Mutating a nanobody against a Halomonadaceae cation transporter

A glutamate sits on a strand of the target, a cation transporter from Halomonadaceae, offering a negative charge among valine, leucine and histidine neighbours. The binder that faces it is a 125-residue nanobody. Every structure and binding outcome here is a computed prediction, and none has been measured.

Target sequence, possibly one domain of the protein: MELQQLRRAVREQADLEIHVVRHTGSQLYQVECLPTDGESQLLRRSGKPKLYRSLDAAEDDLRQAGVHRAWLVHQVPNDEVVGRPPNYHHPLTSRIPLSF

Starting nanobody: EVQLQASGGGFVQPGGSLRLSCAASGYIGSIYSIGWFRQAPGKEREFVSAIRLSEPERTYYADSVKGRFTISRDNSKNTVYLQMNSLRAEDTATYYCAPTRLPGSYRAEEGYSYWGQGTQVTVSS

Co-folded model of the target and the binder:
């Protein structure tokens, strides 16, 4: 989904979920758009997934598209213990509500 | 280094069923999705199915397998399964599972890494 299409998508899809995904290690963010049905999509600019260097930068683009709430998703699972392998099934505790 | 091992392949008659397993070994870090791909001799590796592990959980299927294959996970065993029903000769391939830490683009093999050996599925009368 191109950034210029996001405003229309937000108006037309009342249940469109927006996730700001933080990449561990690189400190970069991407935006994933999740409809209730169908395949989720990355927010793109000029055909490429848009990478943000800060949470504020992602929130600025989202705010301009009419988005004021999203989920911050970290790639670190919620039950990770120091020295233990991460688990597949509990990323939910890394899901933090955002309001902006 | 993370390794996902695909297992459960075998020989089956057309119309039969198999269940493939994708089990993690070693430290795997954060995994956003797990995908199944297959490669028949002389063909390119193609997308079969994927499961988004972040909430909300979502499943994706290639059109050729939709309605016949089901991807799922077992939280207690740290394993992803591919249930394959109504198997056909064209499903004959080596099946691979791989992780991605990237959101979106679940069909694109370029987003996946740490490819293992795969498991052979042969459907023949």
């Amino acid at each position: 989904m191109e950034l210029q299409q996001l405003r229309r998508a937000v108006r037309e899809q009342a249940d469109l979920e927006i996730h700001v995904v933080r990449h561990t290690g690189s400190q970069l963010y991407q935006v994933e758009c999740l409809p209730t049905d169908g395949e989720s999509q990355l927010l793109r600019r000029s055909g490429k997934p848009k990478l943000y260097r800060s949470l504020d930068a992602a929130e600025d683009d989202l705010r301009q598209a009419g988005v004021h709430r999203a989920w911050l998703v970290h790639q670190v699972p919620n039950d990770e213990v120091v020295g233990r392998p991460p688990n597949y099934h509990h990323p939910l505790t890394s899901r933090i509500p955002l309001s902006f | 280094e993370v390794q996902l091992q695909a297992s459960g392949g075998g020989f089956v008659q057309p119309g039969g069923s198999l269940r493939l397993s994708c089990a993690a070994s070693g430290y795997i870090g954060s995994i956003y999705s797990i995908g199944w791909f297959r490669q028949a001799p002389g063909k390119e590796r193609e997308f079969v199915s994927a499961i988004r592990l972040s909430e909300p959980e979502r499943t994706y299927y290639a059109d050729s397998v939709k309605g016949r294959f089901t991807i799922s996970r077992d939280n207690s065993k740290n394993t992803v399964y591919l249930q394959m029903n109504s198997l056909r000769a064209e499903d004959t391939a080596t099946y691979y599972c791989a992780p991605t830490r990237l959101p979106g683009s679940y069909r694109a093999e370029e987003g996946y890494s740490y490819w293992g050996q795969g498991t052979q599925v042969t459907v023949s009368s």

Residues are numbered sequentially along each chain, not by an antibody convention. In the starting model the glutamate, target E32, meets all three binding loops of the nanobody, through Y32 in CDR1, R52 in CDR2, and P103 and Y106 in CDR3. Each trial mutates the baseline, the best design so far, and its mutations are kept only if it scores above that baseline.

Trial 1. Y to G at position 27 and P to L at position 56 lower predicted affinity sharply. Binder Y27 in CDR1 rests against target P85 and P86, and P56 in CDR2 against target L34. Glycine removes an aromatic surface, while leucine frees a backbone that proline restrains. Either could matter, but the variant has no reliable placement on the target, so its contacts are unknown.

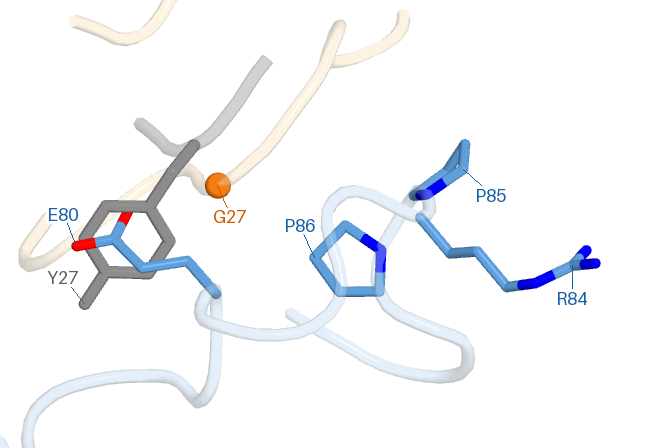
Y to G at position 27 near target E80, R84, P85 and P86, with the old side chain gray, the new residue orange and the target blue. In every panel, a dashed line is a polar contact in that particular model; the text counts only contacts that most of the models share.

Trial 2. With G to W at position 29 and L to Y at position 102, predicted affinity rises. In CDR1, G29 has no stable contact, whereas W29 lies against target P77. In CDR3, L102 only grazes target H23 and Q30, whereas Y102 packs against H23 and hydrogen bonds to the backbone of target T24. Both rings plausibly add useful surface, though the binder also shifts and neither can be credited alone. This variant becomes the baseline.

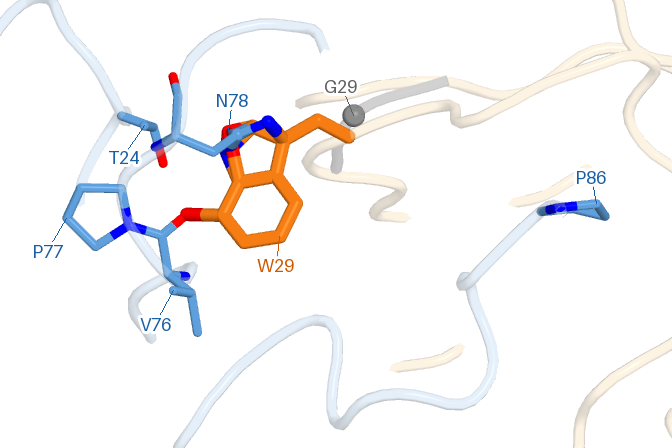
G to W at position 29 near target T24, V76 and P77.

Trial 3. S to N at position 30 and Y to H at position 102 give a design that scores below the baseline. Binder N30 lies against target Q75, as serine does. Binder H102 keeps the packing on target H23 and adds a hydrogen bond to it, but loses the bond to the T24 backbone, perhaps because histidine is shorter. The backbone bond from binder E55 to target R95 also disappears.

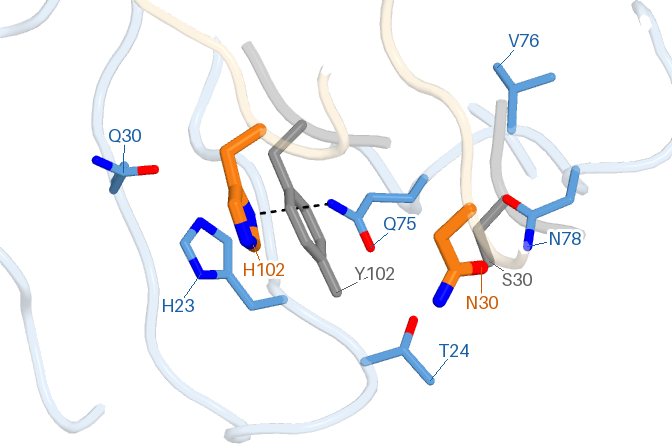
S to N at position 30 and Y to H at position 102 near target H23, T24 and Q75.

Trial 4. Predicted affinity falls steeply with E to D at position 55 and Y to R at position 106. Binder E55 packs against target R95 and bonds to it through its own backbone, while Y106 hydrogen bonds to target E32. Aspartate keeps the charge but shortens the side chain. Arginine might seem a natural partner for glutamate, yet binder R52 already pairs with E32, and a second positive charge may crowd it. No dependable complex emerges to check this.

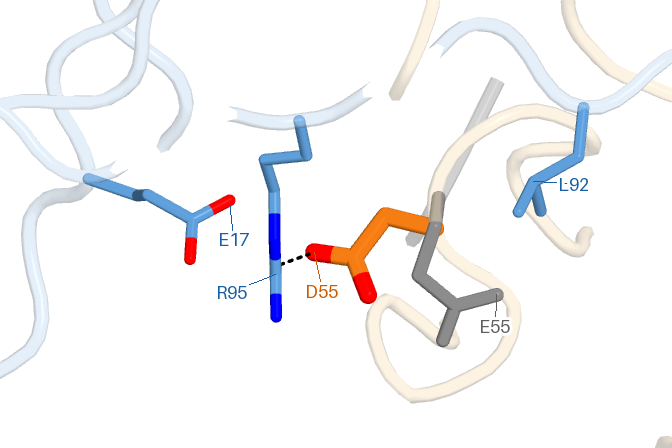
E to D at position 55 near target E17, L92 and R95.

Trial 5. Y to F at position 32, R to Y at position 58 and R to E at position 101 together score far below the baseline. Phenylalanine could preserve the packing of binder Y32 on target V21, but lacks the hydroxyl that bonds to target E32. Binder R58 bonds to the backbone of target P35, and the backbone of R101 to target Q75. With the docking uncertain, the loss cannot be divided among them.

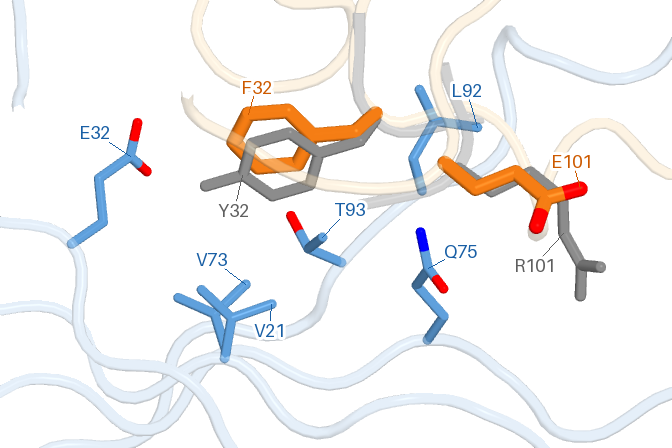
Y to F at position 32 and R to E at position 101, laid onto the baseline pose near target V21, E32 and Q75.

Trial 6. Y to K at position 27 and G to Y at position 104 bring a large decrease in predicted affinity. In this baseline, binder Y27 only brushes the target loop around P85, and G104 skims target L42. Such light contacts do not explain why the model fails to settle on a complex. One possibility is that CDR3 lacks room for a ring at 104.

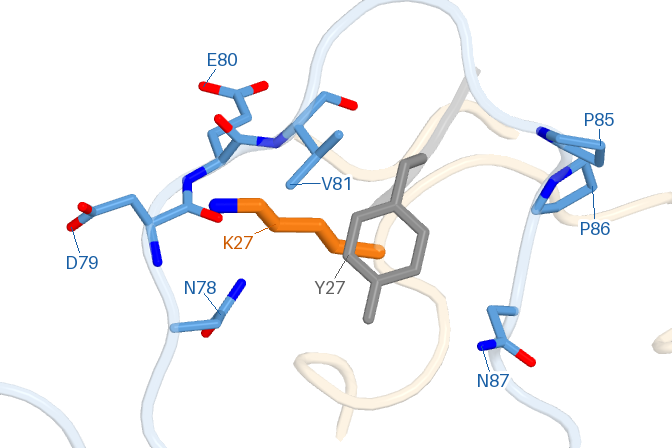
Y to K at position 27, laid onto the baseline pose near target E80, P85 and P86.

Trial 7. After I to W at position 31 and Y to L at position 32, predicted affinity falls a long way. Binder I31 makes only glancing contact with target Q75, and tryptophan needs much more space. Leucine at 32 is hydrophobic enough for target V21 but cannot hydrogen bond to target E32. The new orientation is unresolved, so both explanations remain inferences.

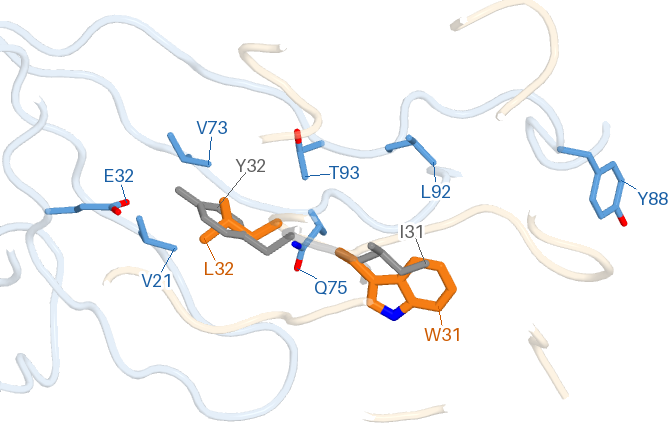
I to W at position 31 and Y to L at position 32 near target V21, E32 and Q75.

Trial 8. The combination of Y to N at position 32 and L to M at position 53 scores far below the baseline. Asparagine can donate a hydrogen bond, but probably lacks the reach to target E32 and the ring that covers V21. In CDR2, flexible methionine replaces a leucine nestled against target L92. The prediction offers no trustworthy replacement contacts.

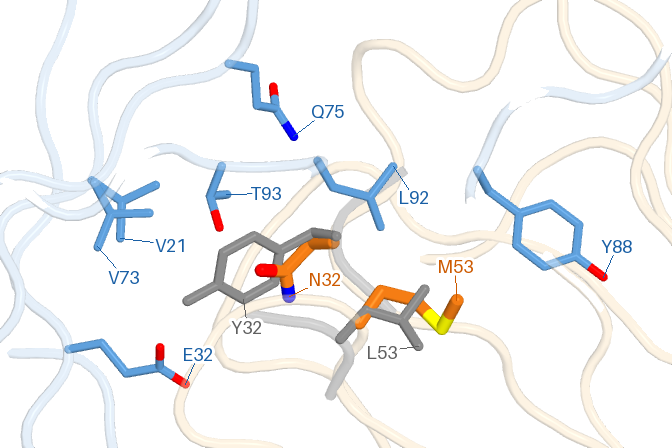
Y to N at position 32 and L to M at position 53, laid onto the baseline pose near target V21, E32 and L92.

Trial 9. Predicted affinity decreases sharply with Y to W at position 32 and L to Y at position 53, and no clear binding mode remains. Tryptophan offers a ring for target V21 and a donor for E32, but in a different geometry, while tyrosine adds bulk beside target L92. The replacements at binder 32 so far suggest that tyrosine's shape and hydroxyl work together, although each comes with other mutations.

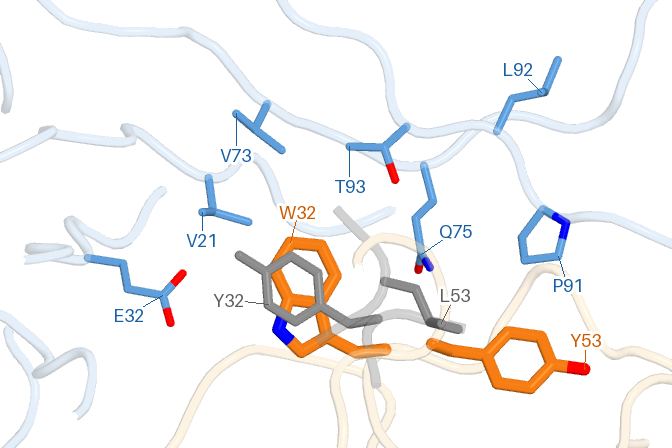
Y to W at position 32 and L to Y at position 53 near target V21, E32 and L92.

Trial 10. S to T at position 30, I to E at position 31 and R to G at position 101 cause a steep fall in predicted affinity. Binder S30 and I31 both lie by target Q75, to which the R101 backbone bonds. The mutations add a branch and a negative charge there and may loosen CDR3, but the complex is too uncertain to show which matters.

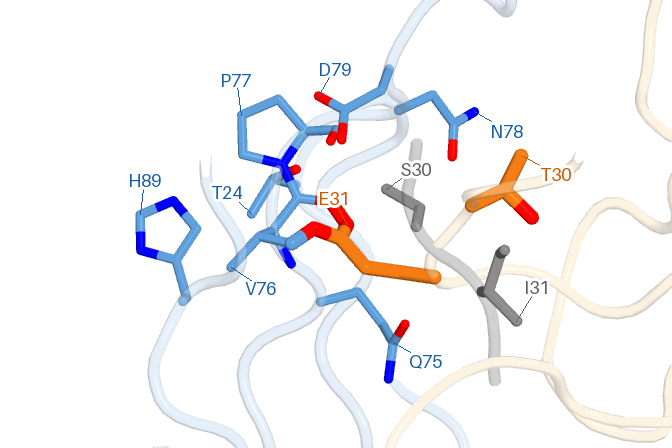
S to T at position 30 and I to E at position 31 near target T24, Q75 and D79.

Trial 11. G to S at position 26, S to T at position 54 and G to S at position 104 increase predicted affinity. Position 26 has no lasting target contact before or after, and 104 still just skims target L42. Binder T54 loses serine's hydrogen bond to target T93 and only grazes it and V73. The gain may lie elsewhere: as the binder shifts, its P103 leaves target L42, packs against E32 and forms a backbone bond to Q30. All three mutations enter the baseline.

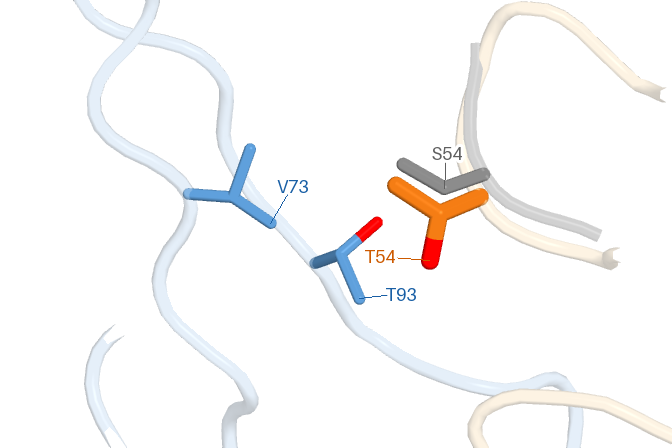
S to T at position 54 near target V73 and T93.

Trial 12. With T to H at position 54 and P to T at position 56, predicted affinity decreases. Binder H54 packs against target T93 and hydrogen bonds to it, while T56 stays on target L34 and bonds to E17 and R95. The pose moves, and binder S30 gains a bond to target Q75 as W29 leaves target P77. The extra hydrogen bonds do not explain the result, and may simply fail to repay the cost of displacing water or losing proline's rigidity.

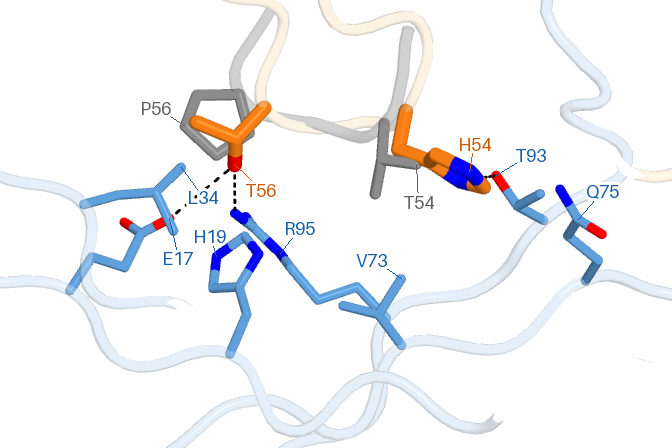
T to H at position 54 and P to T at position 56 near target E17, L34, T93 and R95.

Trial 13. A variant with R to P at position 58 and R to K at position 107 scores far below the baseline and cannot be placed with confidence. Binder R58 lies along target L34 and bonds to the P35 backbone, a bond proline cannot donate. Binder R107 forms a salt bridge with target E39, where lysine would keep the charge but lose arginine's broad, flat tip.

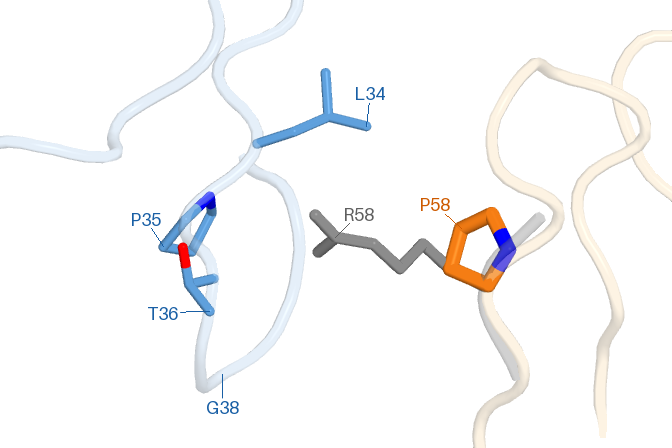
R to P at position 58, laid onto the baseline pose near target L34, P35 and T36.

Trial 14. Predicted affinity rises with S to A at position 30 and S to N at position 105. Binder S30 by now only brushes target Q75, whereas A30 packs against target T24, a contact that may suit a small nonpolar group. In CDR3, N105 stays at the fringe of target L42, like serine before it, and binder T54 now settles against target T93. The pair is carried into the baseline.

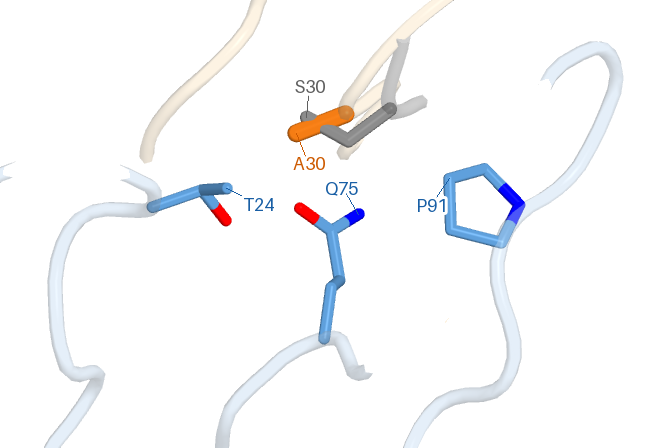
S to A at position 30 near target T24, Q75 and P91.

Trial 15. E to G at position 55, Y to L at position 102 and P to G at position 103 reduce predicted affinity greatly. They remove the binder side chain lying on target R95, the aromatic ring on H23, and the proline covering V21, Q30 and E32. Two new glycines probably also loosen the loops, and no convincing docked structure results.

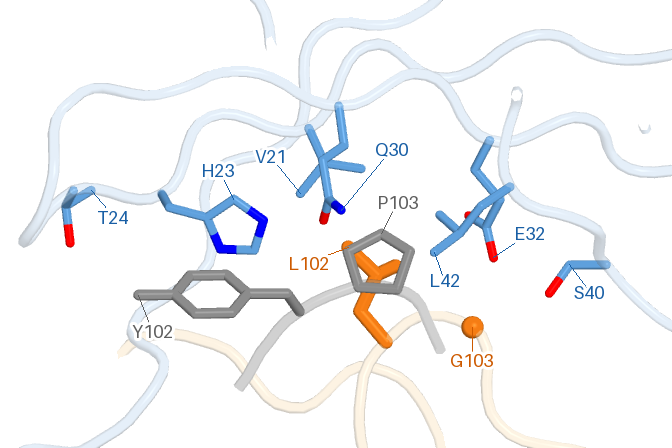
Y to L at position 102 and P to G at position 103 near target V21, H23, Q30 and E32.

Trial 16. T to I at position 54 with P to T at position 103 scores far below the baseline. Isoleucine puts a larger, nonpolar group beside target T93. Threonine at 103 puts a hydroxyl where proline fits against target V21, Q30 and E32, and relaxes the backbone that bonds to Q30. Without a reliable complex, either remains a candidate cause.

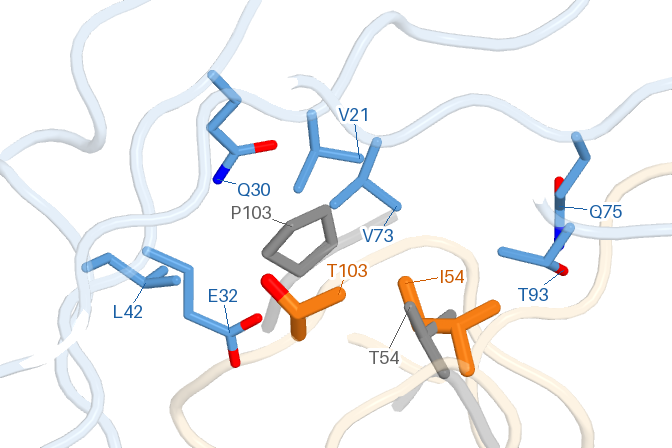
T to I at position 54 and P to T at position 103, laid onto the baseline pose near target V21, Q30 and T93.

Trial 17. Predicted affinity falls sharply after R to N at position 101 and Y to V at position 106, and the binder's position becomes uncertain. Binder R101 no longer has a steady target contact in this baseline, whereas Y106 bonds to target E32, which valine cannot do. That makes 106 the likelier cause, although R101 may help shape CDR3.

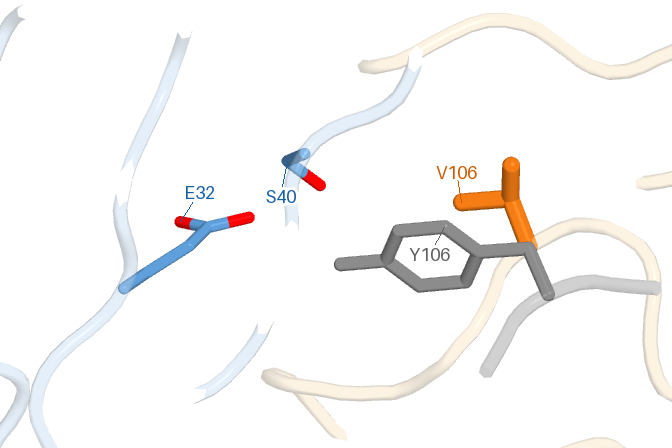
Y to V at position 106 near target E32 and S40.

Trial 18. I to V at position 31, Y to H at position 102 and P to Y at position 103 produce a large decrease in predicted affinity. Binder I31 now bonds to target Q75 through its backbone, which valine could also do. Histidine offers target H23 a smaller ring, and tyrosine may overfill proline's place over target V21, Q30 and E32. The model finds no firm arrangement to confirm this.

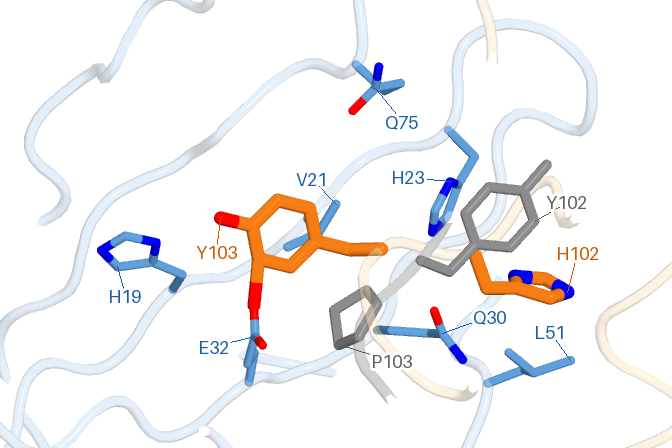
Y to H at position 102 and P to Y at position 103 near target V21, H23, Q30 and E32.

Trial 19. With Y to L at position 102, Y to F at position 106 and G to E at position 111, the design scores far below the baseline. Binder L102 still packs against target H23, and CDR3 position 111 has no steady contact in either form. Binder F106, lacking a hydroxyl, loses the bond to target E32 and only grazes it and S40. The pose shifts, removing the packing of binder A30 on target T24, binder Y32 on target V21 and binder R52 on target E32. The missing hydroxyl is a plausible cause, though it is not tested alone.

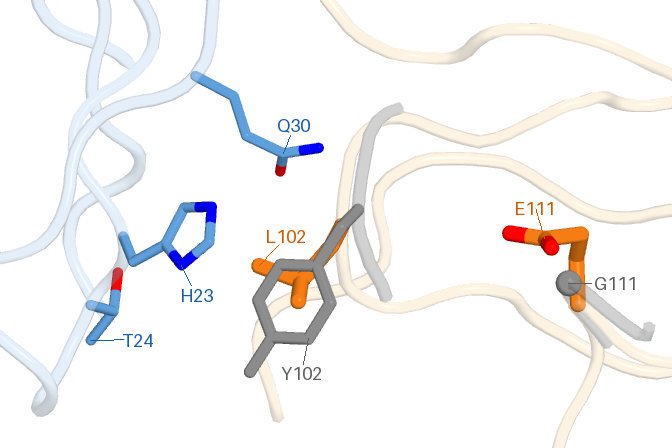
Y to L at position 102 and G to E at position 111, with target H23, T24 and Q30 drawn.

The best design is the one from trial 14, which also carries the mutations of trials 2 and 11. Its predicted affinity is far above that of the starting nanobody, and its modelled interface is moderately confident.

Final nanobody: EVQLQASGGGFVQPGGSLRLSCAASSYIWAIYSIGWFRQAPGKEREFVSAIRLTEPERTYYADSVKGRFTISRDNSKNTVYLQMNSLRAEDTATYYCAPTRYPSNYRAEEGYSYWGQGTQVTVSS

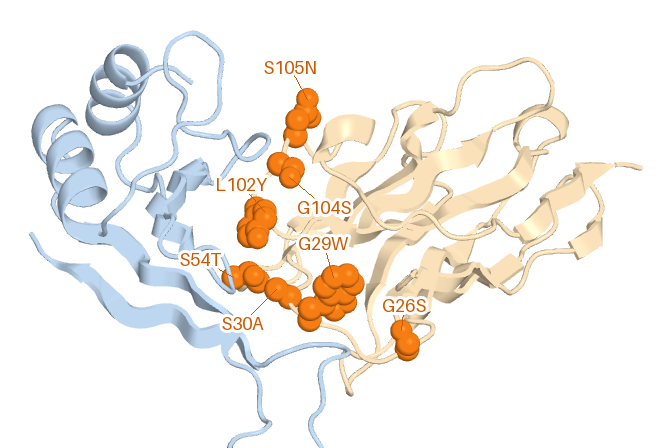
The final complex, with the target pale blue, the binder pale orange and side chains that differ from the start as orange spheres.

The predictions favor a binder that surrounds target E32 with well-placed donors: tyrosines at 32 and 106 and a salt-bridging arginine at 52. Next to them, they favor proline at binder 103 over target V21 and Q30, and tyrosine at 102 against target H23. Further out, binder P56 and R58 cover target L34, E55 lies along target R95, and R107 pairs with target E39. Small side chains appear to suit the edges, with alanine at 30 against target T24 and threonine at 54 against target T93. Tryptophan at 29 arrives with a gain but is not among the final contacts.

The predictions argue against removing the hydroxyls that meet target E32, replacing the interface prolines, or assuming that a similar side chain or an extra hydrogen bond will be harmless. Because every trial changes several residues, these preferences are inferred from combinations, and they are best supported at binder positions 32, 102, 103 and 106, where different substitutions repeatedly point the same way.